Client: How does an antibody grip a site that mixes exposed backbone and charged side chains, which need polar partners, with prolines, which offer mainly nonpolar surface? My target is immunity protein 51 of a polymorphic toxin system from Actinomycetes.

Target: MSSSSPYLLVEEPTFVARFLLDPADSEESVANVDAFVDLPDASCWVLTIFTVDEVRRLLGVWRETGEVANGSYFYGVDAVIVPAPGIAVMTAAIRELVRSGDITSAGIRSEGSF

Starting Fv: VH: EVQLVESGGGLVQPGKSLKLSCEASGFTFSSYAMHWVRQAPGRGLESVAYISGSGRDIKYADAVKGRFTVSRDNAKNLLFLQMNILKSEDTAMYYCARGYLELDYWGQGTMVTVSS VL: DIQMTQSPSSLPASLGDRVTINCQASQDLSKYLNWYQQKPGKAPKLLIYYADRLEDGVPSRFSGSGSGRDSSFTISSLESEDIGSYYCQQATTLPVTFGPGTKLEIK

Modelled complex:
């Protein structure tokens, strides 16, 4: 893991996941994070990973603010929803998406530069 | 116990069609990408087709593009290879194998012979 | 397409020998390279992934090394059940491609 990287890196045999973790978040409790999955062919796939509770929280906030049609729906082209917080849970979800090959359907392809 | 069983091979004339099947058991089929890989007699291994777990991402070797179609039925744990416009060069043992880039389990294969 | 080569194409060896099979790729693979064993009349079996990781249940006499364009596969002490063909496979780009194979024979 590079100490100069703005990302938390998780290296696996078939991918590298880069999580854009805010300084205020912990690896154990993060519930809403951008992830960049680098595949062996040098392609990069962008995901936004949410917990179920974070999605519920956001819909509730939007109901109060009026945003997103008063929180009447949650939509994200690259959204992946996991049952619990933390980088370990999110990495396990990414590992399954890579194993199935469905990472290339769930994510948005990116240039890979950060 | 993981099992992959290919079927549908046989002797067929050039220009004709054949459909291969692979039945999976002992694992969550939809959670794995799948491949068809072939081996001509006395030759090495050659990828034929790839299909993701959901079936949404598909890749073919150049030699079979436009002639072969891979598909899967996740409710029935079946992988298929529809082979059209068969050529003598398609004569091979056809294996199904599971995995994204690491093919960690292979069936025993089904033989396809294309001969006039 | 990524082209793969292997050397030697055929390898006669004696029981107990240390044998090494080499694999070259037409482009940098990093460590994304796998090794398979195919015994006569059988389907291929994954032995090594990510250049140097043993698949579960594979004997420790098998090992892999290397990165980039050059990788190698080693059997530390050849046993009679090791007869067969060995294939490297690039694990970067779909569809995957295999090396041409190395036939290992016990003399």
């Amino acid at each position: 893991m590079s100490s100069s990287s703005p990302y938390l890196l998780v290296e696996e045999p078939t991918f590298v996941a880069r999580f854009l973790l805010d300084p205020a978040d912990s690896e154990e409790s993060v519930a809403n994070v951008d992830a960049f999955v680098d595949l062996p062919d040098a392609s990069c796939w962008v995901l936004t990973i949410f917990t179920v509770d974070e999605v519920r929280r956001l819909l509730g906030v939007w109901r109060e603010t009026g945003e997103v049609a008063n929180g009447s729906y949650f939509y994200g082209v690259d959204a992946v929803i996991v049952p619990a917080p933390g980088i370990a849970v999110m990495t396990a979800a990414i590992r399954e998406l890579v194993r199935s090959g469905d990472i290339t359907s769930a994510g948005i392809r990116s240039e890979g530069s950060f | 116990e993981v099992q992959l069983v290919e079927s549908g091979g046989g002797l067929v004339q050039p220009g004709k069609s054949l459909k291969l099947s692979c039945e999976a058991s002992g694992f969550t089929f939809s959670s794995y990408a799948m491949h068809w890989v072939r081996q001509a007699p006395g030759r090495g291994l050659e990828s034929v087709a790839y299909i993701s777990g959901s079936g949404r991402d598909i890749k073919y070797a150049d030699a079979v593009k436009g002639r072969f179609t891979v598909s899967r039925d996740n409710a029935k744990n079946l992988l298929f290879l529809q082979m059209n416009i068969l050529k003598s060069e398609d004569t091979a043992m056809y294996y199904c194998a599971r995995g994204y880039l690491e093919l960690d389990y292979w069936g025993q294969g089904t033989m396809v012979t294309v001969s006039s | 397409d990524i082209q793969m080569t292997q050397s030697p194409s055929s390898l006669p060896a004696s029981l107990g020998d240390r044998v090494t099979i080499n694999c070259q790729a037409s482009q940098d693979l990093s460590k994304y390279l796998n090794w398979y064993q195919q015994k006569p009349g059988k389907a291929p079996k994954l032995l090594i992934y990510y250049a140097d990781r043993l698949e579960d249940g594979v004997p420790s006499r098998f090992s892999g090394s290397g990165s980039g364009r050059d990788s190698s596969f080693t059997i530390s002490s050849l046993e009679s059940e090791d007869i067969g063909s060995y294939y490297c496979q690039q694990a970067t780009t779909l569809p995957v491609t295999f090396g041409p194979g190395t036939k290992l024979e016990i003399k």

Consultant: The heavy chain (HC) hydrogen-bonds to target S100, D102 and T104, while the light chain (LC) covers target P13 and P40. Numbering is sequential along each chain. All structures and changes in binding here are predicted, not measured.

Client: The first step is HC R56K with LC Y50W. The arginine lies against target S105, the tyrosine against target P13. What happens?

Consultant: The pair is predicted to be very harmful relative to the parent, meaning the best design so far. No reliable pose emerges, so contacts cannot explain the loss.

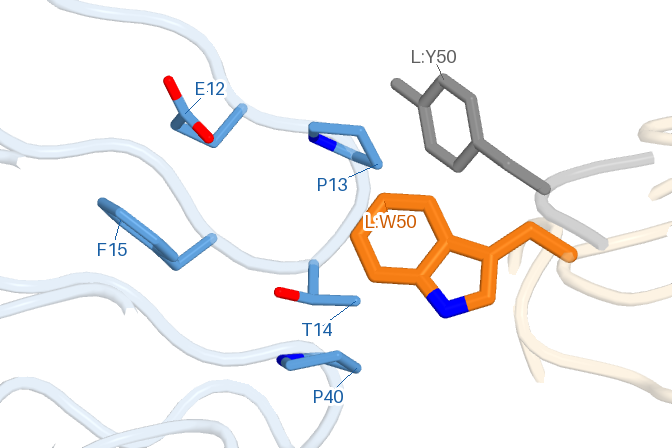
LC Y50W near target P13 and T14, with the old side chain gray, the new orange and target residues blue. Each close-up shows one of several predicted models, with close polar atoms joined by dashes; only those that persist from model to model count as bonds in the text.

Client: What about HC Y32V/G53F? Y32 rests on target R99, and G53 makes a backbone hydrogen bond with target S100.

Consultant: This is predicted to be severely harmful, with no dependable pose. Lost aromatic packing or crowding at the glycine could be responsible.

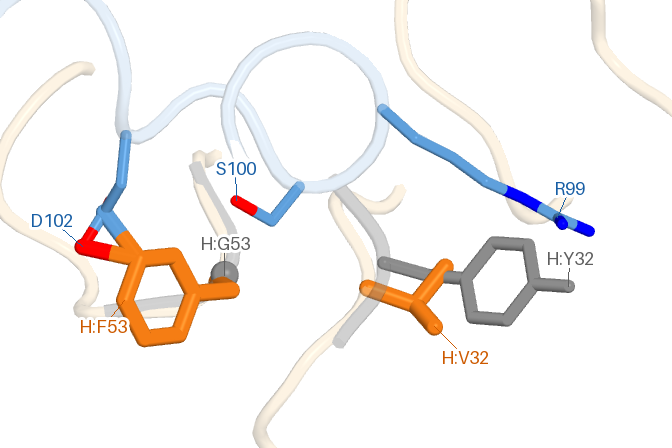
HC Y32V/G53F beside target R99, S100 and D102.

Client: And HC Y32N/A33G? Y32 touches target R99, while A33 bonds to the backbone of target S100.

Consultant: Very harmful, the prediction says, and the binding geometry is uncertain. Smaller side chains may leave the loop poorly supported.

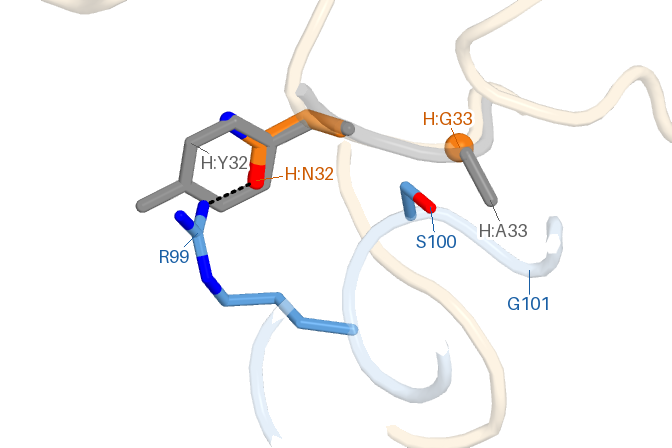
HC Y32N/A33G beside target R99, S100 and G101.

Client: Next is HC E102Y with LC Y32M. The glutamate grazes target T14, and the tyrosine sits against target P40.

Consultant: These are predicted to be harmful. HC Y102 still only grazes T14, and LC M32 meets target P40 and D41. HC S31 gains hydrogen bonds, but HC Y100, HC L101 and LC Y50 lose their packing on target R99, P40 and P13, respectively. That suggests a shifted, poorer fit.

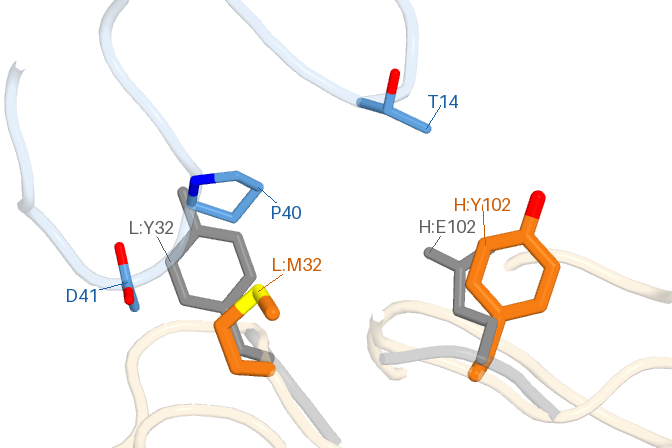
HC E102Y and LC Y32M near target T14, P40 and D41, with the parent overlaid on the new pose.

Client: What of HC Y100F alone? That tyrosine contacts target V98, R99 and G101.

Consultant: The mutation is predicted to be helpful and enters the parent. Phenylalanine keeps the same contacts, so the ring seems sufficient. The hydroxyl may have been giving up water without finding a good partner.

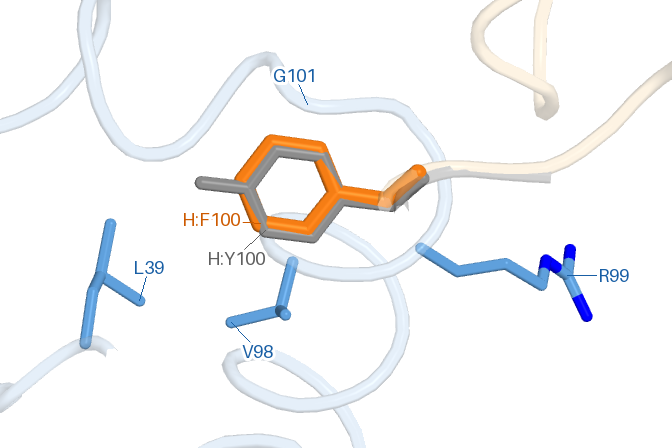
HC Y100F among target L39, V98, R99 and G101.

Client: Then HC D57T with LC Y50K? The aspartate hydrogen-bonds to target T104, and the tyrosine covers target P13.

Consultant: Together they are predicted to be very harmful, leaving no trustworthy pose. Threonine may fail to replace the carboxylate's bond, or lysine may suit proline poorly.

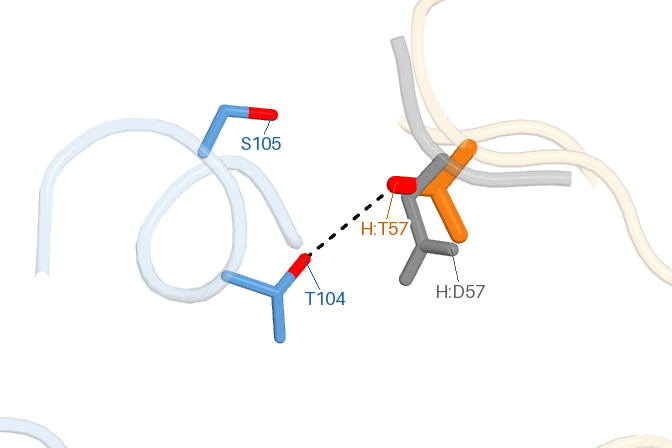
HC D57T beside target T104 and S105.

Client: How about HC G53N with LC Y50W? The glycine bonds to target S100, and the tyrosine meets target P13.

Consultant: The predicted effect is strongly harmful, and the pose is unresolved. Both mutations add bulk, so either could crowd the interface.

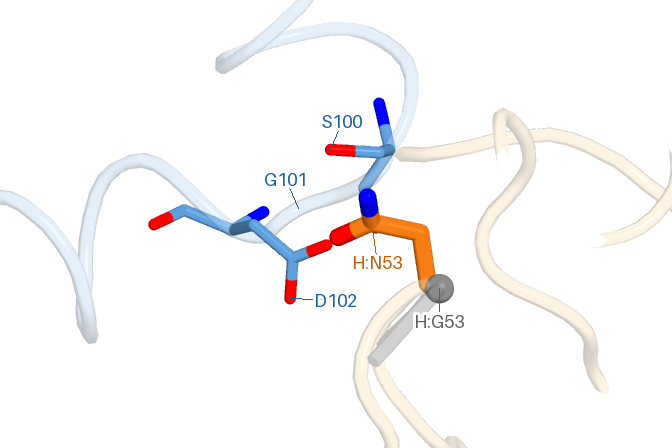
HC G53N, placed on the parent's pose, near target S100, G101 and D102.

Client: And LC Y49F/R53K? Framework residue Y49 leans on target P13, which R53 only brushes.

Consultant: This is predicted to be harmless but no improvement, so the parent stays. Both new residues contact P13, and the tyrosine's hydroxyl appears dispensable.

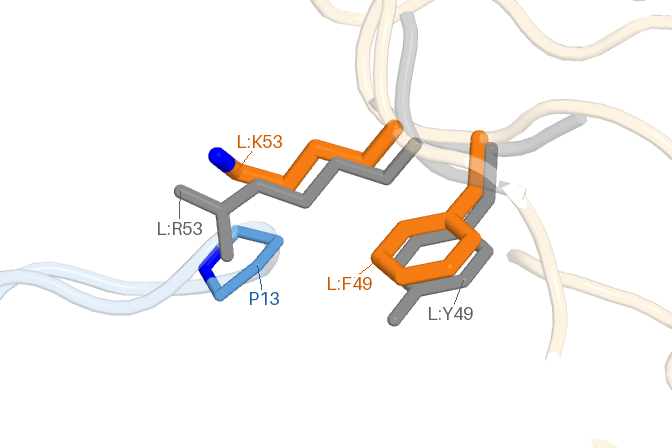
LC Y49F/R53K around target P13.

Client: Now HC S31N/G55S/R56K. S31 has a backbone-mediated hydrogen bond with target R99, G55 has no lasting contact, and R56 touches target S105.

Consultant: The trio is predicted to be helpful and is carried forward. N31 bonds backbone to backbone with target S100, S55 still has no steady partner, and K56 keeps the S105 contact. The loops may settle better, though no single mutation can take credit. Since K56 is tolerated here, LC Y50W becomes the likelier cause of the first step's loss.

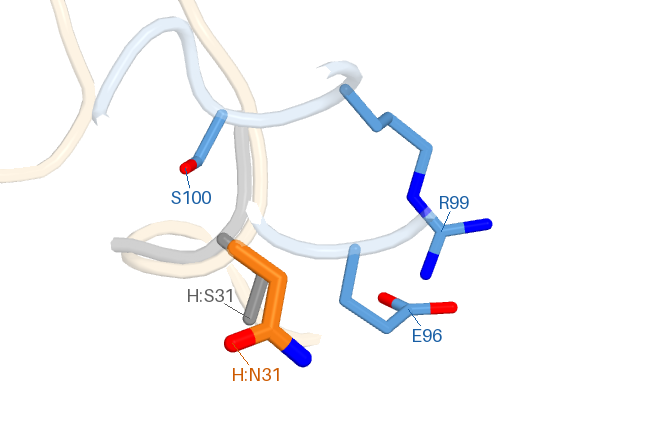
HC S31N near target E96, R99 and S100.

Client: What does HC A33V/S54T do? In this parent, A33 bonds to the backbone of target R99 and touches S100, while S54 hydrogen-bonds to target D102.

Consultant: It is predicted to be very harmful. Those contacts all survive, and T54 adds packing against D102, so contacts do not explain it. Perhaps branching close to the backbone strains these loops.

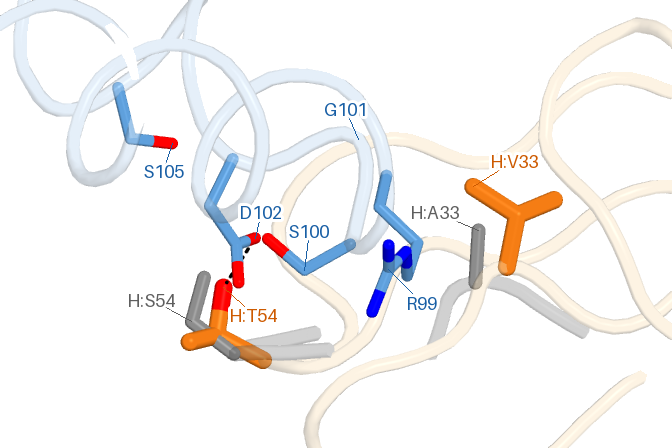
HC A33V/S54T near target R99, S100 and D102.

Client: And LC Y32F/Y50F? These rings lie on target P40 and P13, respectively.

Consultant: Removing both hydroxyls is predicted to be harmless, without displacing the parent. Both proline contacts persist, and HC E102 now packs against target T14. The prolines probably need only nonpolar surface from these residues.

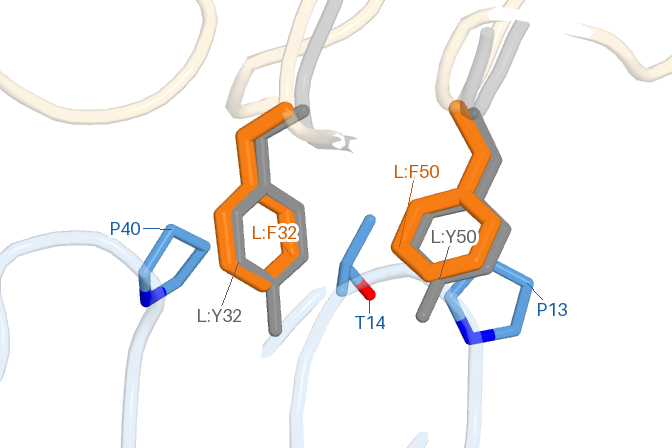
LC Y32F/Y50F beside target P13, T14 and P40.

Client: Consider HC A33G/Y50H with LC R53F. A33 engages target R99 and S100, HC Y50 skims target S100 and G101, and LC R53 skims target P13.

Consultant: That combination is predicted to be highly harmful. G33 bonds to both R99 and S100, and F53 rests on P13, but H50 has no stable contact. HC F100 leaves target R99, and HC D57, while gaining a bond to target S105, approaches target D102. Repulsion between those acids may contribute.

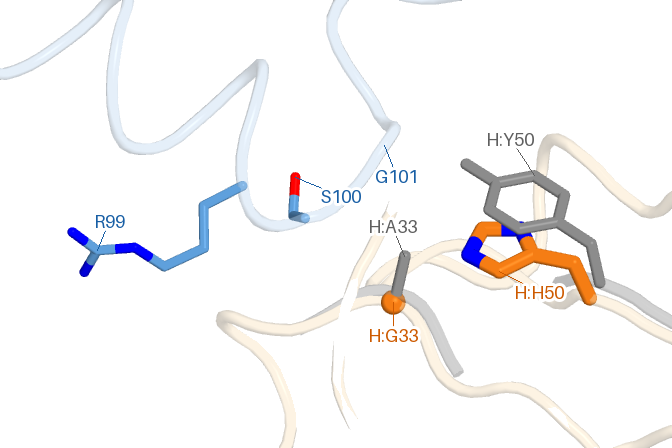
HC A33G/Y50H near target R99, S100 and G101.

Client: What about HC S54G alone? The serine bonds to target D102 through both backbone and side chain.

Consultant: It is predicted to be harmless, and the parent is unchanged. The side-chain bond goes, but the backbone bond stays and HC G53 adds its own to D102, which plausibly compensates.

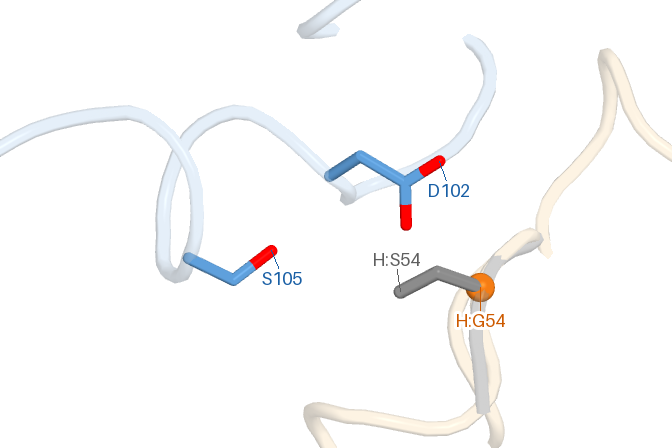
HC S54G beside target D102 and S105.

Client: Then HC E102D with LC Y50I? The glutamate lightly touches target P13 and T14, and the tyrosine sits on P13.

Consultant: This pair is predicted to be helpful and makes the new parent. HC D102 grazes T14, while LC I50 holds P13. LC R53 takes over from LC Y49 against that proline, and HC F100 loses target R99. A compact hydrophobic side chain may fit P13 better, though the shorter acid could also matter.

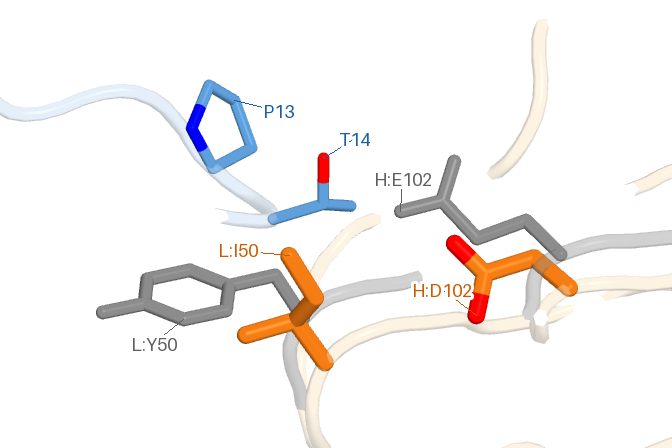
HC E102D and LC Y50I near target P13 and T14.

Client: And HC G53D with LC A91K? The glycine bonds to the backbone of target S100, and the alanine just reaches target P40.

Consultant: They are predicted to be very harmful, with no credible pose. Aspartate might crowd the loop or repel target D102, and lysine might not fit beside P40.

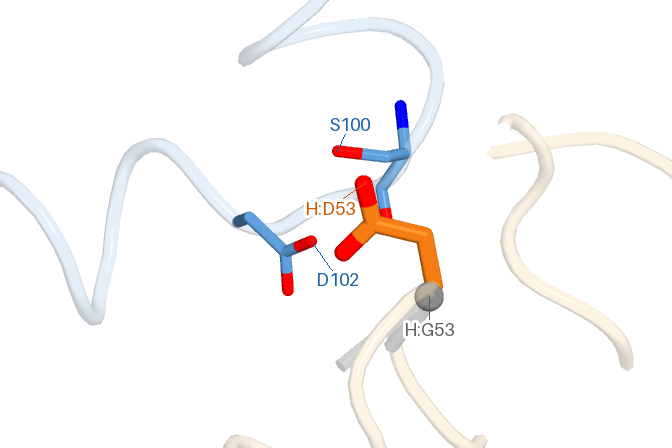
HC G53D, placed on the parent's pose, near target S100 and D102.

Client: Which design comes out best?

Consultant: The one carrying HC S31N/G55S/R56K/Y100F/E102D and LC Y50I. It is predicted to bind far better than the start, with a confidently modelled interface.

Final Fv: VH: EVQLVESGGGLVQPGKSLKLSCEASGFTFSNYAMHWVRQAPGRGLESVAYISGSSKDIKYADAVKGRFTVSRDNAKNLLFLQMNILKSEDTAMYYCARGFLDLDYWGQGTMVTVSS VL: DIQMTQSPSSLPASLGDRVTINCQASQDLSKYLNWYQQKPGKAPKLLIYIADRLEDGVPSRFSGSGSGRDSSFTISSLESEDIGSYYCQQATTLPVTFGPGTKLEIK

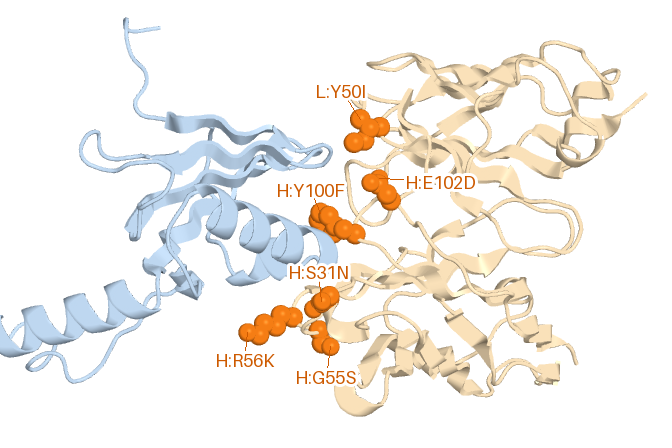
The final complex, with the target pale blue, the binder pale orange and the mutated side chains as orange spheres.

Client: So what does this target want from a binder?

Consultant: The predictions favor close backbone pairing of HC N31, A33 and G53 with target R99 and S100. Beside it, small HC S52 and S54 bond to target D102, although glycine also serves at 54, and HC D57 bonds to target T104.

They also favor nonpolar packing: HC F100 against target L39, V98 and G101, HC L101 and an aromatic LC 32 against target P40, and isoleucine, phenylalanine or tyrosine at LC 50 against target P13.

They argue against replacing HC Y32, A33 or G53, putting tryptophan or lysine at LC 50, or pushing an acid toward target D102. Each of those warnings comes from combined mutations, so individual blame remains uncertain.